Student: The target is the DUF523 domain-containing protein from Vagococcus: MKKILYVAHCLLNPSAKLQSEEASLAAEDKLRKEVLIKAIEQDIHIAQLPCPEFTLYGPRRWGHVKDQFNNPFYKKHCVSILTPILDEMEAYYEEKSLFDIIGIIGVDGSPSCGVDCTYRSHCWMGEFSDRESPLEDDLASIRRVDEKGVFMAVLEEELKKRHLEIPLVGLYAPEKEKVLSLFDVE

The starting minibinder is: GLEDRARALLRLMFAAIDEAMRTGDGERLRRRLRAALRKFGLDPDDEDAQRIVDAIVKNALRAKGRGSRAFQRVVQMLAMIIMLMNQ

The predicted pose of the binder on its target:
């Protein structure tokens, strides 16, 4: 039985993350490597999801919260780039004597790829100079919410439509055991 | 609550950033940012906190006012600090 693990694009290729002086947060990057090493050691074959943000905006994009992506245009883009991946998942899923898709790993906190949490703000817009309200108020309104990012919400909906029962798990350094439990042997 | 604490931290950090944009004193900015983090229970010696502070200092010294691209990167780094507070 061949085991397959789907991962958010940046978990395998963090060069696709927002360009900053660091590619990712240190704790997240450490957990990402641990997950990949465990998959390789257990002969679990890794399949990469497309990055919905990179495929629209490229490597010079700005940081966003969920509210900025939660629109019909971005959702349609997500469906479009997911369709060939969903077809691939369905092909594996229908051959259960040969293949076992053990899960799909997202990146908690991501506005697109969060599974169990993401960030929102109702005030995050506008110019940085000559503002009527201080930037401090807008930044302070950023909140962690227990919601999927837009890409993972679309993926979950499309999986349900195809009757594909595959676990979605968020990689989240403060709660590392939820993603590591995918590698537990019974 | 957490939003009120975040606003207080951000007011300290913006005051320090505005000063550094006028004076060009990056070492003083670094000290003020680290002190602000410590005051609000964040570890300024945390690897991610250090990287974010370094990015703020670098971009604040490059900024030609709050409308510049360098200032946009400062705001992005401050958003990352607020996300760390929300963990």
């Amino acid at each position: 039985m061949k085991k397959i693990l789907y991962v958010a694009h940046c978990l395998l290729n963090p060069s696709a993350k927002l360009q900053s002086e660091e590619a990712s947060l240190a704790a997240e990057d450490k957990l990402r490597k641990e997950v990949l090493i465990k998959a390789i050691e257990q002969d679990i074959h890794i399949a990469q999801l497309p990055c919905p943000e990179f495929t629209l905006y490229g490597p010079r994009r700005w940081g966003h919260v969920k509210d900025q992506f939660n629109n019909p245009f971005y959702k349609k883009h997500c469906v479009s780039i997911l369709t060939p991946i969903l077809d691939e998942m369905e092909a594996y899923y229908e051959e259960k004597s040969l293949f076992d898709i053990i899960g799909i790993i997202g990146v908690d906190g991501s506005p697109s790829c969060g599974v169990d949490c993401t960030y929102r703000s109702h005030c995050w817009m506008g110019e940085f100079s000559d503002r009527e309200s201080p930037l401090e108020d807008d930044l302070a309104s950023i909140r962690r919410v227990d919601e999927k990012g837009v890409f993972m919400a679309v993926l979950e909906e499309e999986l349900k439509k195809r009757h594909l029962e595959i676990p979605l798990v968020g990689l989240y350094a403060p709660e590392k055991e939820k993603v590591l439990s995918l590698f537990d042997v019974e | 609550g957490l939003e009120d604490r975040a606003r207080a931290l951000l007011r300290l950090m913006f005051a320090a950033i505005d000063e550094a944009m006028r004076t060009g004193d990056g070492e003083r900015l670094r000290r003020r940012l680290r002190a602000a983090l410590r005051k609000f229970g964040l570890d300024p010696d945390d690897e991610d906190a250090q990287r974010i502070v370094d990015a703020i200092v670098k971009n604040a010294l490059r900024a030609k006012g709050r409308g510049s691209r360098a200032f946009q990167r400062v705001v992005q780094m401050l958003a990352m600090i607020i996300m760390l507070m929300n963990q």

All structures and changes in binding here come from prediction, not measurement.

What happens with R to S at position 11 and R to Y at position 69 of the binder?

Tutor: Predicted binding is about the same, so the starting design remains the parent, the best so far and the basis for the next mutant. In helix 1, the short serine gives up arginine's contact with target E136. In helix 4, tyrosine rests against target W62, which R69 only grazes. The two effects may offset each other.

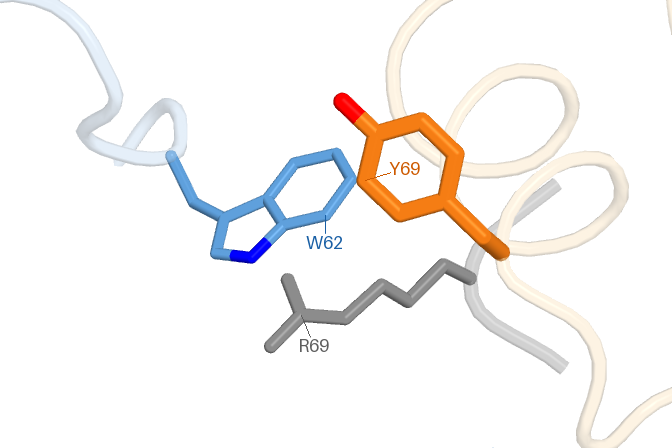
R to Y at position 69 beside target W62, with the old side chain gray, the new one orange and the target blue. Each close-up shows one of several predicted models, with close polar atoms joined by dashes; some don't hold up in repeat predictions, and the text doesn't count them.

Student: What about R to Y at position 51, Q to F at position 72 and M to L at position 83?

Tutor: That is a large predicted loss, and the parent stays. In the parent, R51 meets target E22, Q72 meets target W62 and F128, and M83 lies against target Y119 and I142. The mutant cannot be placed reliably on the target, so contacts cannot tell us which replacement does the harm.

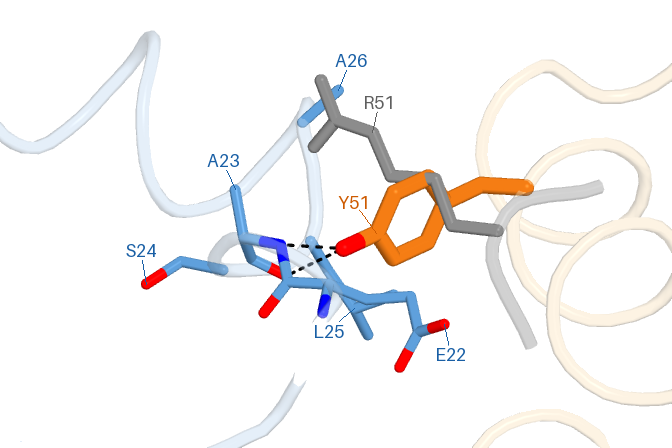
R to Y at position 51, with target residues E22 through A26.

Student: And Q to S at position 76 with Q to R at position 87?

Tutor: The model sees little difference, and neither is kept. Serine, like Q76, only brushes target W62. At the binder's tail, arginine preserves glutamine's contact with target P174, suggesting that either long side chain can serve there.

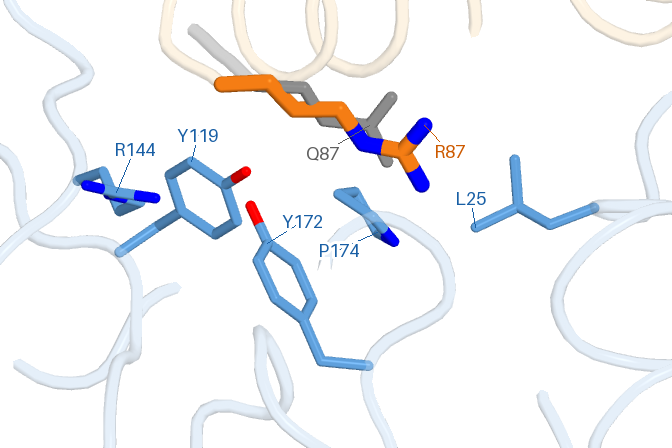
Q to R at position 87, with target Y119, Y172 and P174.

Student: How does A to V at position 55 fare with Q to N at position 76?

Tutor: This mutant is far less likely to bind, by the model, and is dropped. The parent's A55 sits at the edge of target E21, and its Q76 skims target L18, W62 and G63. Branched valine might crowd helix 3, but the mutant has no dependable placement, so the cause stays open.

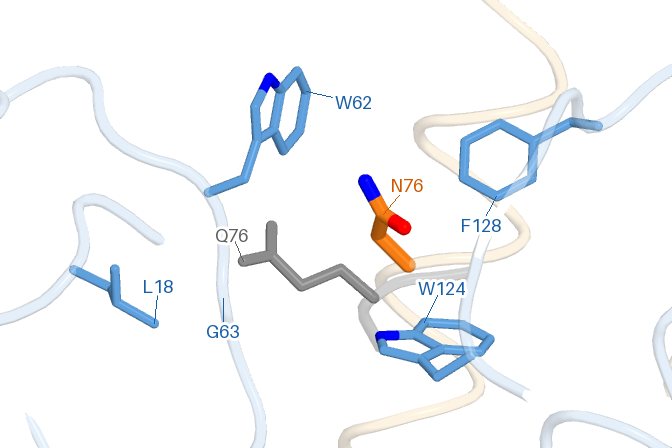
Q to N at position 76, overlaid on the parent's pose near target L18, W62 and G63.

Student: What comes of K to Y at position 58 and N to Q at position 86?

Tutor: A predicted gain, making this the new parent. Tyrosine gives up the salt bridge from K58 to target E21 and finds no lasting partner. At the end of helix 4, however, N86 hardly reaches the target, whereas Q86 hydrogen-bonds to the backbone of target I142 and R144 and leans on R143 and R144. Glutamine's extra methylene plausibly brings its amide within reach, though neither replacement is tested alone.

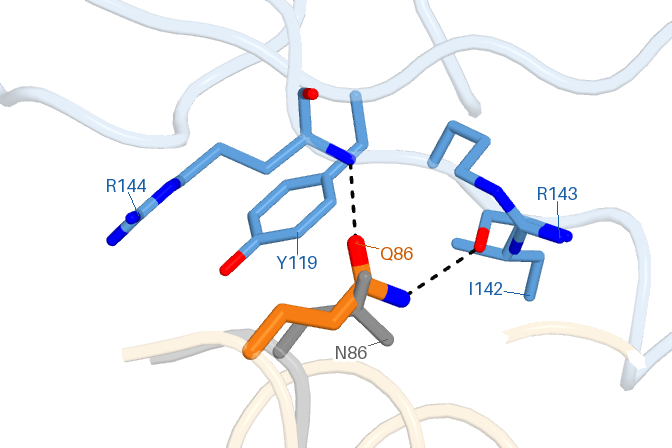
N to Q at position 86, with target Y119, I142, R143 and R144.

Student: What about L to Y at position 10, M to F at position 80 and Q to T at position 87?

Tutor: The predicted loss is large, so none carries forward. Y10 keeps leucine's target neighbours E136, L139 and A140, and T87 still meets target P174. But F80 loses methionine's contact with target L25, and binder M83 loses both its backbone hydrogen bond to target Y119 and its contact with I142. The bulkier rings may shift how the helices sit.

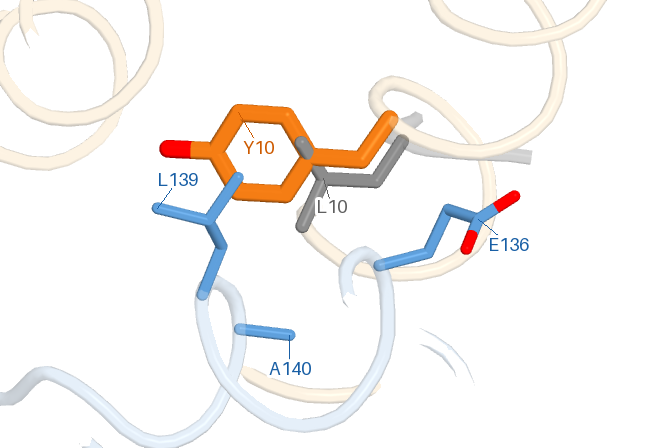
L to Y at position 10, with target E136, L139 and A140.

Student: And L to K at position 84 with Q to M at position 86?

Tutor: By the model, this mutant is less likely to bind, and the parent stands. Lysine loses leucine's faint contact with target L25. Methionine lies against target Y119, I142, R143 and R144, but has no amide to make glutamine's hydrogen bonds. That fits the idea that those bonds matter, although K84 may contribute.

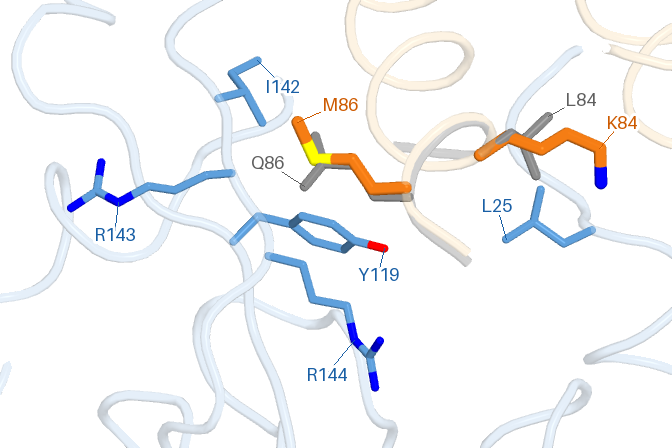
Q to M at position 86 and L to K at position 84, with target L25, I142 and R144.

Student: What do E to V at position 3 and A to I at position 6 do?

Tutor: They give a predicted loss and are set aside. Near the start of helix 1, E3 and A6 both touch target A140. Isoleucine keeps that contact, while valine meets target R143 instead. A greasy side chain may suit that arginine less than an acidic one, and both new residues are beta-branched, which tends to disfavor helices.

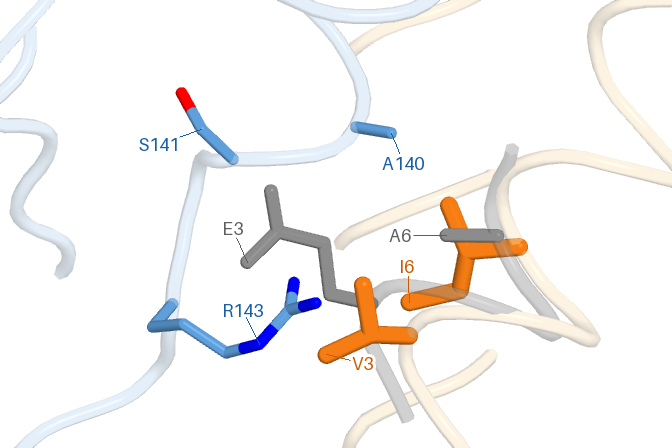
E to V at position 3 and A to I at position 6, with target A140, S141 and R143.

Student: How about G to S at position 67, M to L at position 77 and M to I at position 83?

Tutor: The prediction is essentially level, leaving the parent in place. Loop position 67 stays at the fringe of target S129, while L77 settles against target E22, which methionine only grazes. I83 keeps contact with target Y119 but loses the hydrogen bond to it and the contact with target I142. Those two interactions appear dispensable in this combination.

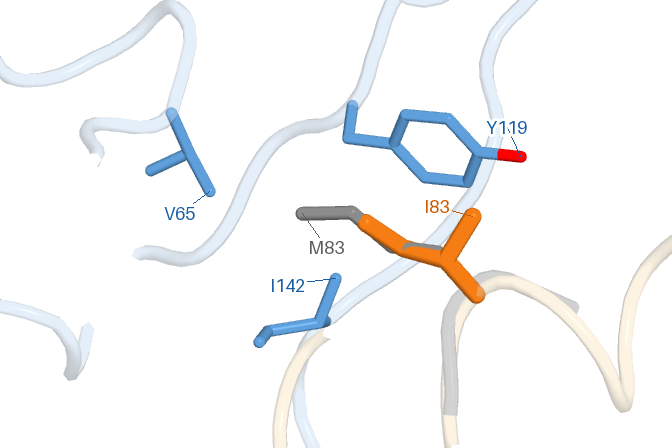
M to I at position 83, with target V65, Y119 and I142.

Student: What follows from F to L at position 14, R to Y at position 73 and M to Q at position 77?

Tutor: This mutant is more likely to bind, by the model, and becomes the parent. L14 retains target L135 and E136 but no longer reaches L139. Where R73 only brushes target E21, tyrosine rests against target S20 and W62, and its ring may suit the tryptophan. Position 77 remains peripheral. Salt bridges also appear from binder R11 to target E136 and from binder E47 to target K30. No single replacement can take the credit.

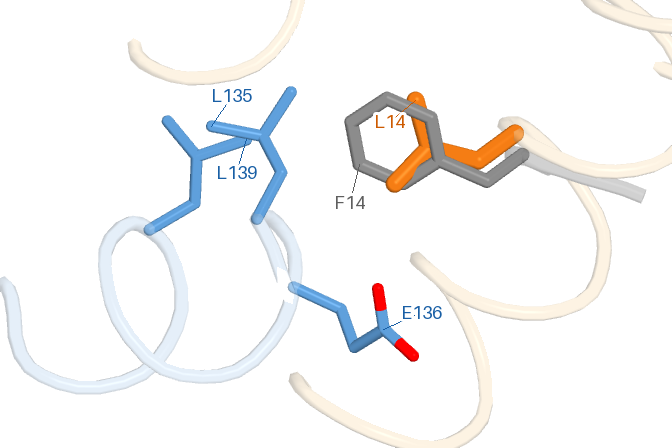
F to L at position 14, with target L135, E136 and L139.

Student: And A to S at position 70 with M to P at position 83?

Tutor: The pair brings a predicted loss and is discarded. Position 70 has no lasting target partner either way. Proline still touches target Y119 but loses the hydrogen bond and target I142. The I83 mutant loses those too without a net penalty, so proline's strain on helix 4 may be the better explanation.

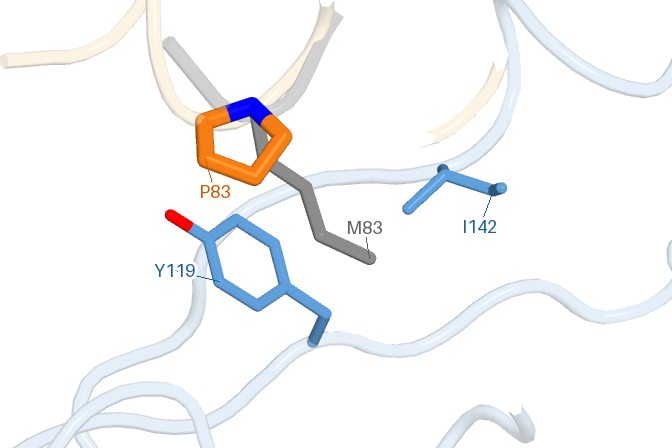
M to P at position 83, with target Y119 and I142.

Student: What about E to D at position 3, R to A at position 7 and R to E at position 11?

Tutor: The model makes binding less likely, so the parent is unchanged. D3 preserves the parent's salt bridge to target R143. Alanine, though, removes the bridge from R7 to target D137, and E11 puts a negative charge beside target E136, formerly arginine's partner. This acidic patch probably prefers positive neighbours.

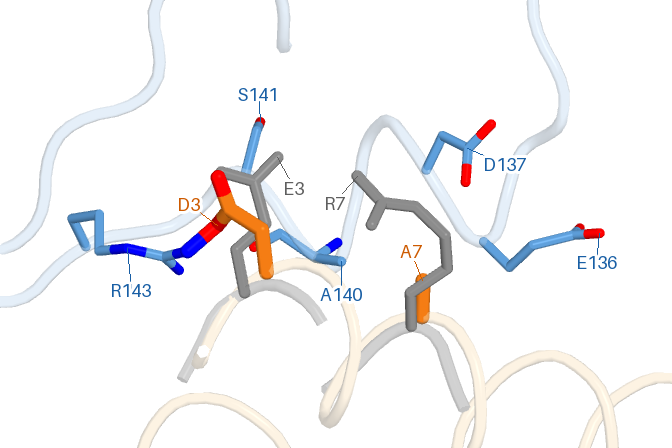
R to A at position 7 and E to D at position 3, with target E136, D137 and R143.

Student: How do Q to G at position 76 and A to P at position 79 fare?

Tutor: They produce a large predicted loss, and neither stays. In this parent, Q76 lies against target W62 and hydrogen-bonds to the backbone of target G63, while A79 meets target W124. Glycine instead bonds through its backbone to target S20, and proline contacts target L139 and I142. Binder M83 also loses its bond to target Y119. Both new residues tend to destabilize helices, so helix 4 may be distorted.

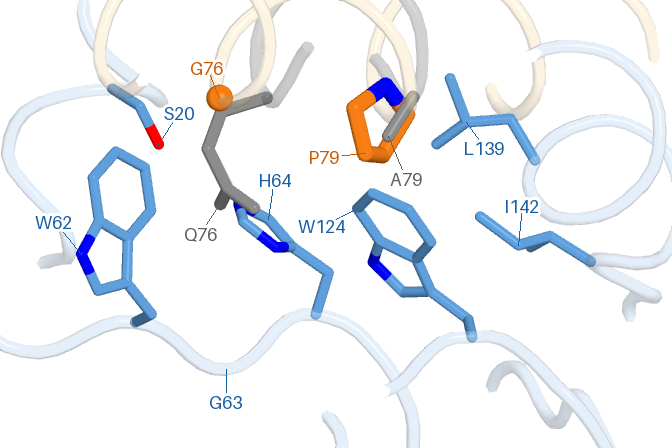
A to P at position 79 and Q to G at position 76, with target W62, G63 and W124.

Student: And Q to K at position 72 with Y to H at position 73?

Tutor: Predicted binding hardly moves, and the parent is retained. Lysine keeps glutamine's contact with target W62 and adds F128. Histidine meets target S20 and W62 just as tyrosine does, suggesting that a smaller ring can do similar work.

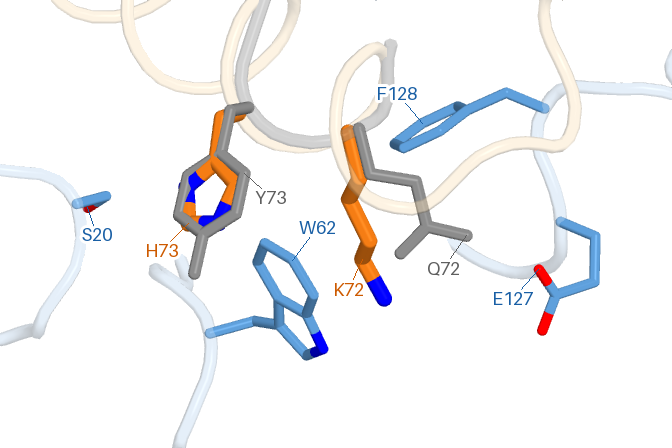
Q to K at position 72 and Y to H at position 73, with target S20, W62 and F128.

Student: What happens with A to I at position 49 and Y to K at position 58?

Tutor: The result is a predicted gain, and both are kept. Neither helix 3 position holds onto the target before or after, so direct contacts do not explain it. Nearby, binder R51 gains a salt bridge to target E21 and a hydrogen bond to its backbone, and binder I52 meets target E22, while binder E47 loses its bridge to target K30. Helix 3 may have settled differently.

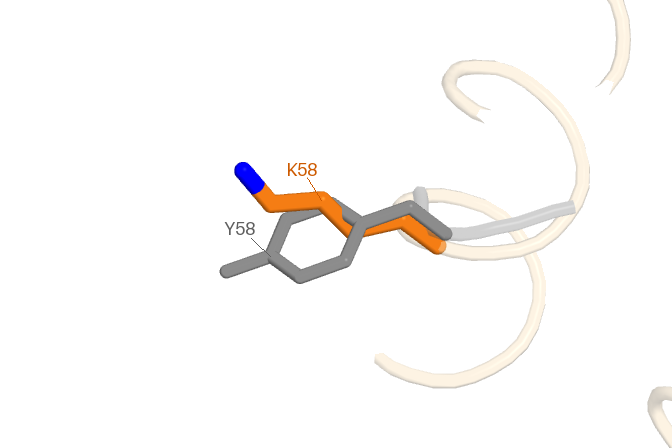
Y to K at position 58, with no target residue close enough to draw.

Student: Which design comes out best overall?

Tutor: That last mutant, which by the model is far more likely to bind than the start. It carries L14, I49, Y73, Q77 and Q86, with position 58 back to lysine: GLEDRARALLRLMLAAIDEAMRTGDGERLRRRLRAALRKFGLDPDDEDIQRIVDAIVKNALRAKGRGSRAFQYVVQQLAMIIMLMQQ

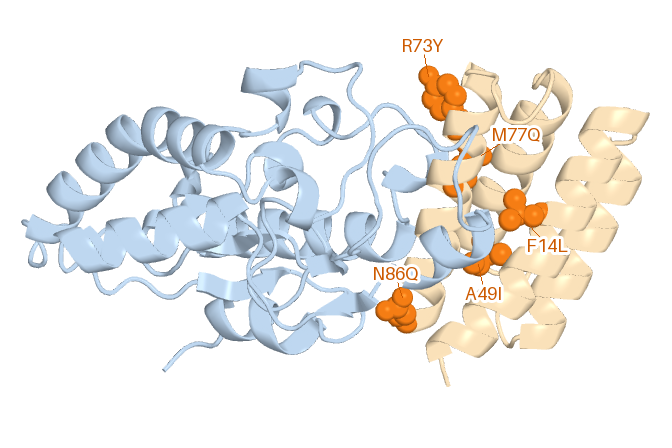
The final complex, with the target pale blue, the binder pale orange and side chains that differ from the start as orange spheres.

Student: So what does this target want from a binder?

Tutor: On helix 1, the predictions favor leucines at positions 10 and 14 against the target surface around L135 and L139, and arginines at 7 and 11 facing target D137 and E136. On helix 3, they favor polar D48 and R51, which bond to the target backbone between E21 and A26.

Along helix 4, they favor a ring at 73 beside target W62, and nonpolar V75, L78 and A79 against the patch formed by target W124, F128 and L139. Methionine or isoleucine suits position 83 beside target Y119, and glutamine at 86 supplies an amide that reaches the backbone of target I142 and R144.

They disfavor proline or glycine in the contacting stretch of helix 4, stripping positive charge from positions 7 and 11 together, beta-branched residues at 3 and 6, and aromatic rings at 10 and 80 or at 51 and 72. Because every mutant combines replacements, each of these preferences remains an inference.